# Reading a nanobody interface with MJ0742

MJ0742 is an uncharacterized protein from Methanocaldococcus jannaschii.

Target sequence: MKNEVFFGEGMKVVKEKYPDLYDIIVKLNDTVFTGKTLDYKTQKLIAIGIVASRCDEVAIEKQMKSAMKELGITKEEIADVLRVVLLTSGMPAFTKAMKILEKL

Starting nanobody: QLQLVESGGGLVQPGGSLRLSCEASGFTSSIYTSYWYRQAPGKQRELVAFITPDGSTNYADSVKGRFTISRDNAKNTVYLQMNSLRPEDTAIYYCAKIQFGAYFDLEYWGKGTPVTVSS

In silico complex, binder last:
Amino acid sequence: MKNEVFFGEGMKVVKEKYPDLYDIIVKLNDTVFTGKTLDYKTQKLIAIGIVASRCDEVAIEKQMKSAMKELGITKEEIADVLRVVLLTSGMPAFTKAMKILEKL
Amino acid sequence: QLQLVESGGGLVQPGGSLRLSCEASGFTSSIYTSYWYRQAPGKQRELVAFITPDGSTNYADSVKGRFTISRDNAKNTVYLQMNSLRPEDTAIYYCAKIQFGAYFDLEYWGKGTPVTVSS
């Protein structure tokens, strides 16, 4: 996972050099994922669909891994999300995300 | 802002017990995996235990069976119960909360609480 270092290092810099901005990003993240009606698991599945539709392979893998490790989300549940991605975002988004899912 | 404060460290004899607490303040942290790390003098920081948002727990082999991680969401507190302590458990213990996001990771660390196990 050699390219993941690039994305992880960026937020470390933000925390060190721009702590006021970092605090705002944290508050936004926590507000979003503590939704009033949908639970965190459901919002995580939505996030997977969004990153899959964008074809961002690094983000796709990160979100799938954290969903499985932190929330017990299954590969089957993720595959159901990707079926919607196929219909709404097309074959390239679907096949890239399915390839990543199979290797997890 | 989320702030983590460890407490419960101190001096204890071998075979004794300590309970460490990590109090989060300012914000509910139910979406973060909570970690205990430790760092002995002259050594690298090492993972001790973690508890995920869904409640799953994991332990380093060196502490398995002796340490227990738990949490009280109403108090925004994560605990590490340390039993059967050994001199090699001597370290500064740090609590951390980490969320692995799509485009960025969010992490918080406490300042640490020292634990000394000696006669």

The site is mostly helical. It includes target Y22, V26, N29, D30, F33 and Y40, along with a charged and polar stretch bearing K62, Q63 and E70. Numbering is sequential along each chain and follows no antibody scheme. All structures and outcomes here are computed, with no affinity measurement behind them.

Each step mutates the working design, the best nanobody so far.

## CDR1 and CDR3 around target F33 and Y40

Step 1 makes I31T/I98V/Q99H. In CDR1, I31 rests against target D30, F33 and Y40. In CDR3, I98 has no steady target contact, while Q99 hydrogen-bonds to target N29 and Y40. Predicted affinity rises sharply, and all three mutations enter the working design.

H99 keeps the bond to target N29 and also packs against N29, F33 and Y40. T31 stays on F33 and Y40, but both it and binder Y32 leave target D30, which now bonds with binder T28 through a backbone hydrogen bond. V98 remains out of contact. The histidine ring plausibly suits this aromatic patch, although the step cannot separate the three mutations.

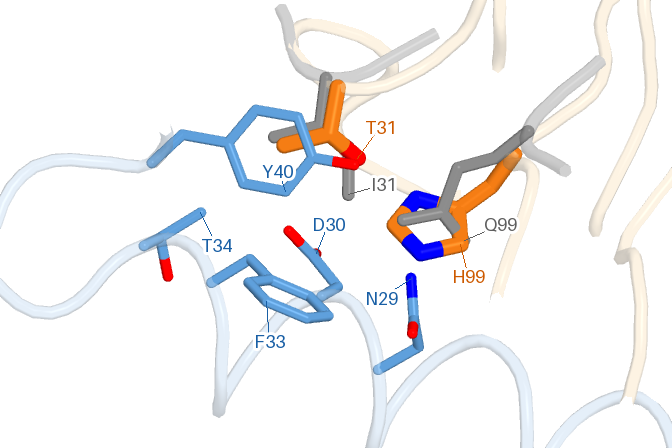
I31T and Q99H near target N29, D30, F33 and Y40, with old side chains gray, new ones orange and target residues blue. These views use one predicted model apiece and draw its polar contacts as dashes; a bond that most other predictions lack is treated as absent in the text.

Step 2 makes H99V/G101V in CDR3. H99 sits against target N29, F33 and Y40, and G101 makes a backbone hydrogen bond to target K62. Computed binding goes down steeply, and the pair is discarded.

No reliable bound arrangement emerges. Valine cannot supply histidine's side-chain hydrogen bond, and its branching may restrict the loop where glycine allows freedom. Either change could be responsible.

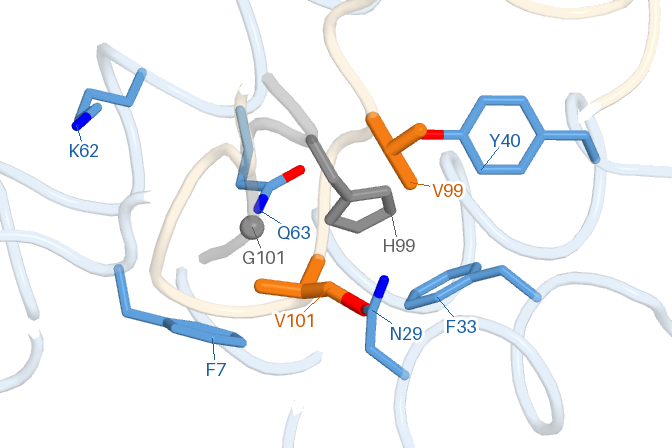
H99V and G101V with target N29, F33, Y40, K62 and Q63.

## The target helix from Y22 to D30

Step 3 is T28H in CDR1, where T28 has a backbone hydrogen bond with target D30 and touches target T34. The mutation is expected to enhance affinity slightly, and it is carried forward.

H28 keeps the backbone bond and leans on D30 in place of T34. This small shift in packing does not establish a reason for the gain.

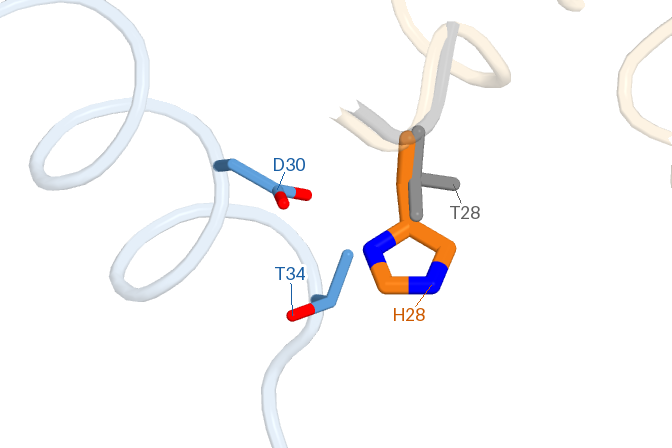
T28H beside target D30 and T34.

Step 4 is E107V in CDR3. E107 makes backbone hydrogen bonds with target K15 and Y22. Predicted affinity probably falls, so E107 stays.

V107 touches target F6, but both bonds disappear, and binder L2 loses its contacts with target D23, V26 and K27. CDR1 picks up contacts around target D30. A side chain can influence backbone placement, and valine may shift this end of the loop unfavorably.

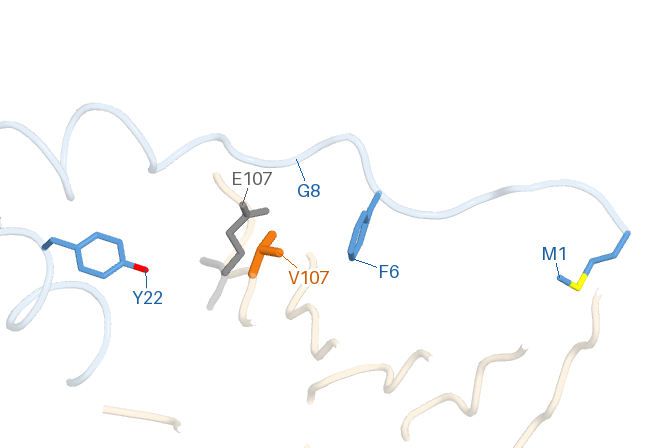
E107V with target M1, F6, G8 and Y22.

Step 5 is L106K, at a CDR3 leucine that lies against target Y22, V26 and N29. Computed binding drops a long way, and the working design keeps leucine.

The variant cannot be placed on the target with confidence. The likely difficulty is that a charged amine replaces a hydrocarbon at a largely nonpolar patch, where shedding its water would be costly.

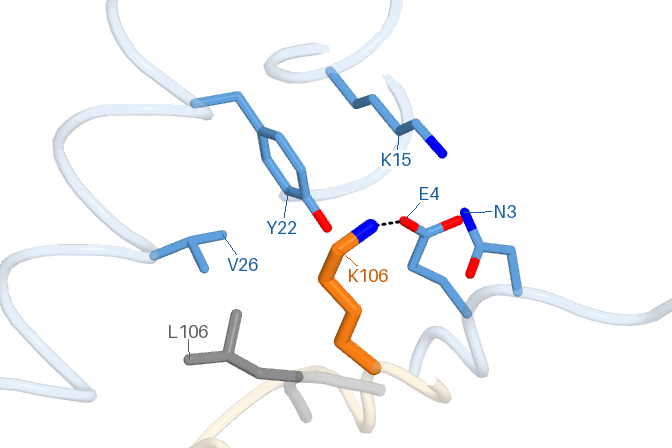
L106K, with the old binder laid onto the new pose, and target N3, E4, K15, Y22 and V26.

## Target E70 and the contacts across the three loops

Step 6 makes T52V/G101D. T52 in CDR2 touches target E70 and hydrogen-bonds to its backbone, while G101 has backbone bonds with target K62 and Q63. Predicted affinity is essentially unchanged, and the working design stays as it is.

V52 still touches E70 without the hydrogen bond, and D101 keeps only the backbone bond to K62. Binder F100 also loses its backbone bond with Q63, while binder A102 gains contact with target A59. The mutations may each be neutral, or their effects may cancel.

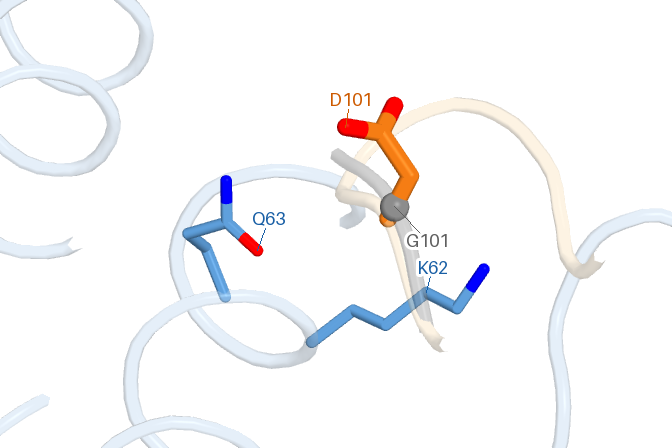
G101D beside target K62 and Q63.

Step 7 is H28S, at the CDR1 histidine that leans on target D30 and shares a backbone bond with it. Computed binding holds about level, and H28 is retained.

S28 preserves the bond without the packing, and binder E107 gains a salt bridge to target K2. Since serine does about as well, the ring is a poor explanation for the gain in step 3. The backbone bond is the feature common to threonine, histidine and serine.

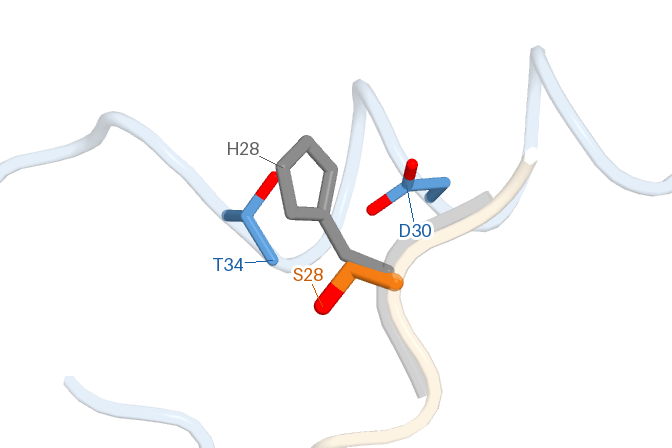
H28S beside target D30 and T34.

Step 8 makes H28S/T31K/D54S. H28 contacts target D30, and T31 contacts target F33 and Y40. D54 in CDR2 touches target E70 and L71, with a backbone-to-backbone bond to E70. The combination is expected to reduce affinity and is set aside.

S28 and S54 keep their backbone bonds, S54 adds a bond to the E70 backbone, and K31 still meets F33 and Y40. However, binder P53 and H99 both lose contact with Y40, and binder T52 loses its bond to E70. The long lysine may disturb packing around Y40, but its effect is not isolated.

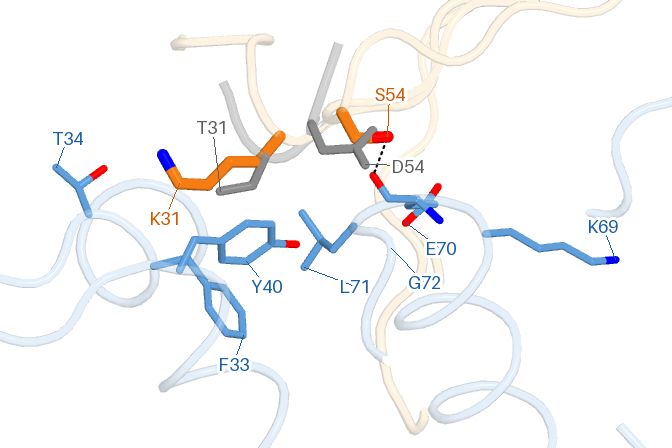
T31K and D54S with target F33, Y40, E70 and L71.

Step 9 is H99S alone. H99 hydrogen-bonds to target N29 and packs against N29, F33 and Y40. Predicted affinity falls heavily, so histidine remains.

S99 still bonds to N29, but the packing is gone, as are the backbone bonds between binder F100 and G101 and target Q63. New framework contacts with target N3 do not compensate. The inference is that position 99 needs to fill the space against the aromatic rings, and a hydrogen bond alone is insufficient.

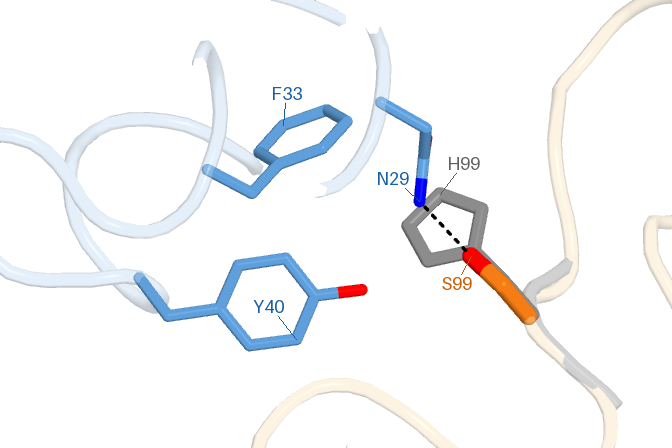
H99S with target N29, F33 and Y40.

## The target helix from K62 to L71

Step 10 makes T52V/F100T. T52 touches target E70 and bonds to its backbone. F100 in CDR3 also rests on E70 and has backbone bonds with target K44 and Q63. Computed binding goes up slightly, and both mutations join the working design.

V52 retains contact with E70. T100 keeps the K44 bond, loses the Q63 bond, touches target K62 and S66, and hydrogen-bonds to E70, while binder T33 loses its own E70 bond. A small hydroxyl side chain may suit this polar surface better than a phenyl ring, though the gain belongs to the pair.

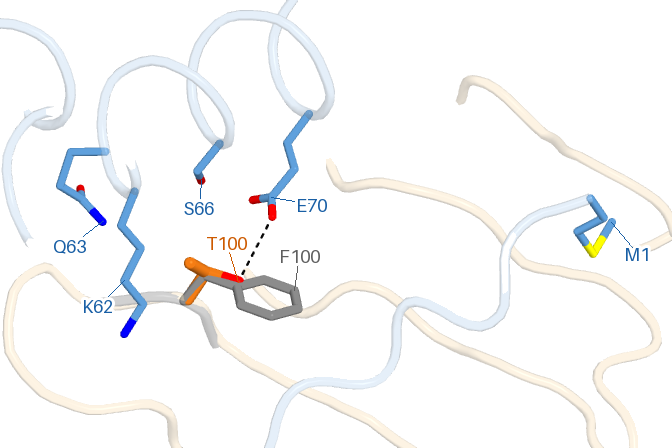
F100T with target K62, Q63, S66 and E70.

Step 11 is D54A. D54 lies against target E70 and L71 and bonds to E70 backbone to backbone. Predicted affinity barely moves, and D54 is kept.

A54 preserves the backbone bond and the L71 contact. The carboxylate therefore seems dispensable, as is reasonable for a bond made by main-chain atoms.

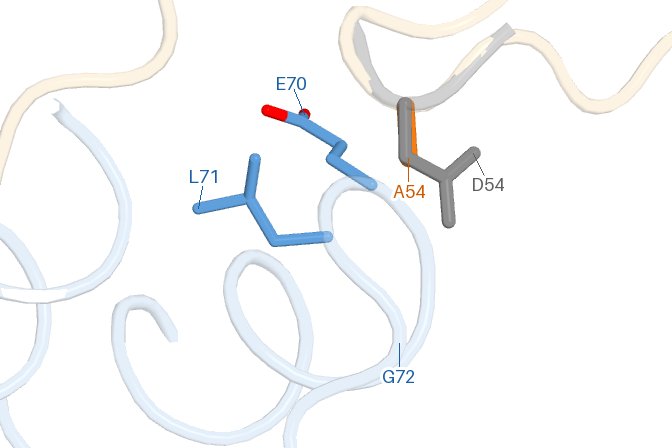
D54A beside target E70, L71 and G72.

Step 12 is G101D, now alongside V52 and T100. G101 has backbone bonds with target K62 and Q63. Predicted affinity rises, and D101 is adopted.

D101 keeps the K62 backbone bond and hydrogen-bonds to Q63. Its neighbor A102 gains a backbone bond with Q63 and contact with target A59. This variant differs from that of step 6 only at position 100, which suggests that threonine there lets aspartate engage Q63 in a way phenylalanine does not.

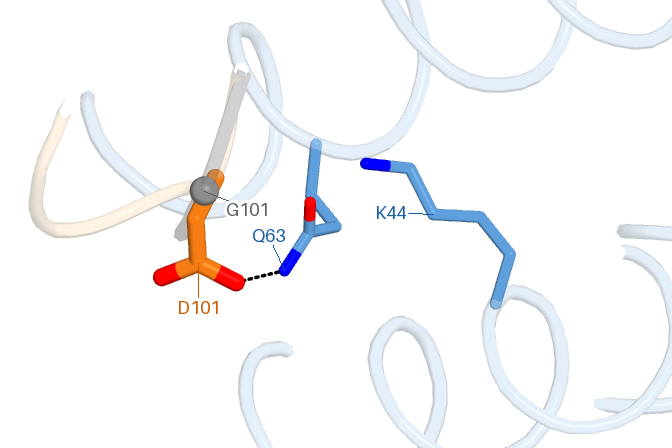
G101D with target K44 and Q63.

## The middle of CDR3

Step 13 makes Y35R/D101W/D105H. Y35 in CDR1 has no steady target contact, D101 bonds to target K62 and Q63, and D105 forms a salt bridge with K62. These mutations are expected to reduce affinity greatly, and none is kept.

The prediction gives no dependable complex. Removing both carboxylates near K62 and inserting a bulky tryptophan could spoil both charge pairing and fit, and R35 may also contribute.

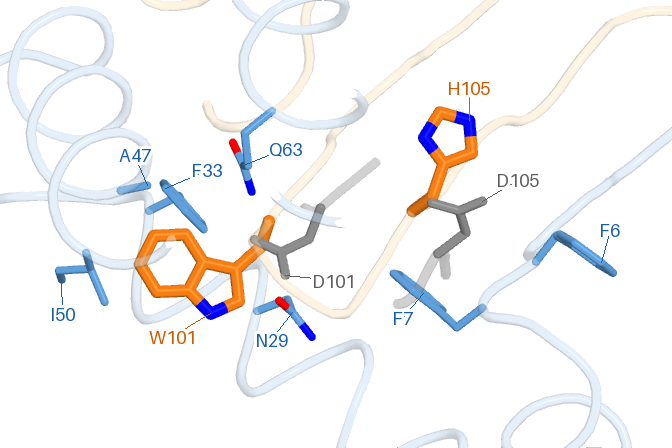
D101W and D105H with target F6, F7, N29, F33 and Q63.

Step 14 makes H99V/D101V. H99 contacts target N29, F33 and Y40, while D101 bonds to target K62 and Q63. Computed binding goes down sharply, leaving the working design unchanged.

As in step 2, which places the same two valines, the binding mode is uncertain. Losing the ring and the side-chain hydrogen bonds is a plausible cause, but neither valine is tested alone.

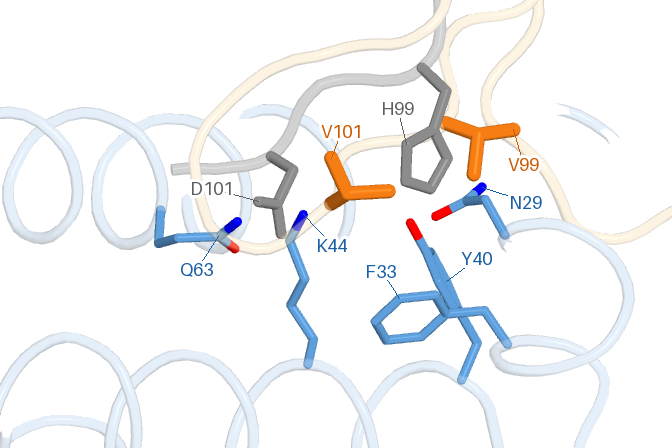
H99V and D101V with target N29, F33, Y40, K44 and Q63.

## The whole interface

The best design overall comes from step 12 and carries T28H/I31T/T52V/I98V/Q99H/F100T/G101D. Its predicted affinity is far above that of the start, and its interface is modelled with confidence.

Final nanobody: QLQLVESGGGLVQPGGSLRLSCEASGFHSSTYTSYWYRQAPGKQRELVAFIVPDGSTNYADSVKGRFTISRDNAKNTVYLQMNSLRPEDTAIYYCAKVHTDAYFDLEYWGKGTPVTVSS

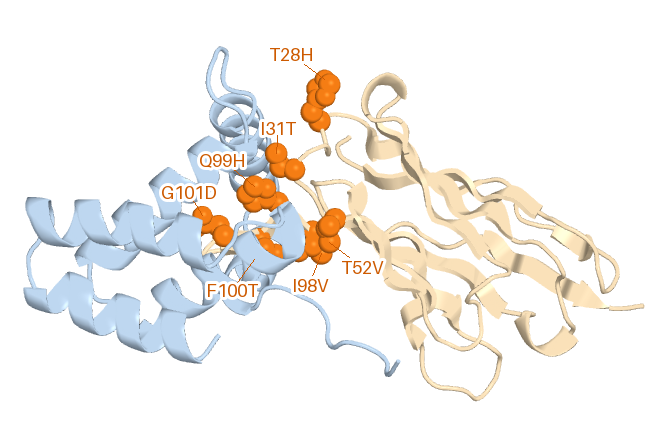
The final complex, with the target pale blue, the binder pale orange and side chains that differ from the start as orange spheres.

The predictions favor an interface carried mainly by CDR3. The clearest preferences are histidine at binder position 99, bonding to target N29 while covering F33 and Y40, and a nonpolar leucine at 106 against target Y22 and V26. Small polar side chains, T100 together with D101, suit the target's K62 to E70 stretch. Binder D105 pairs with target K62, though it is never changed alone, and E107 is probably worth keeping.

Binder positions 28 and 54 hold backbone bonds and tolerate smaller side chains. The predictions disfavor shrinking 99 to serine, placing lysine at 106, and putting valines at both 99 and 101. The combinations containing lysine at 31 or replacing both acids at 101 and 105 are also best avoided.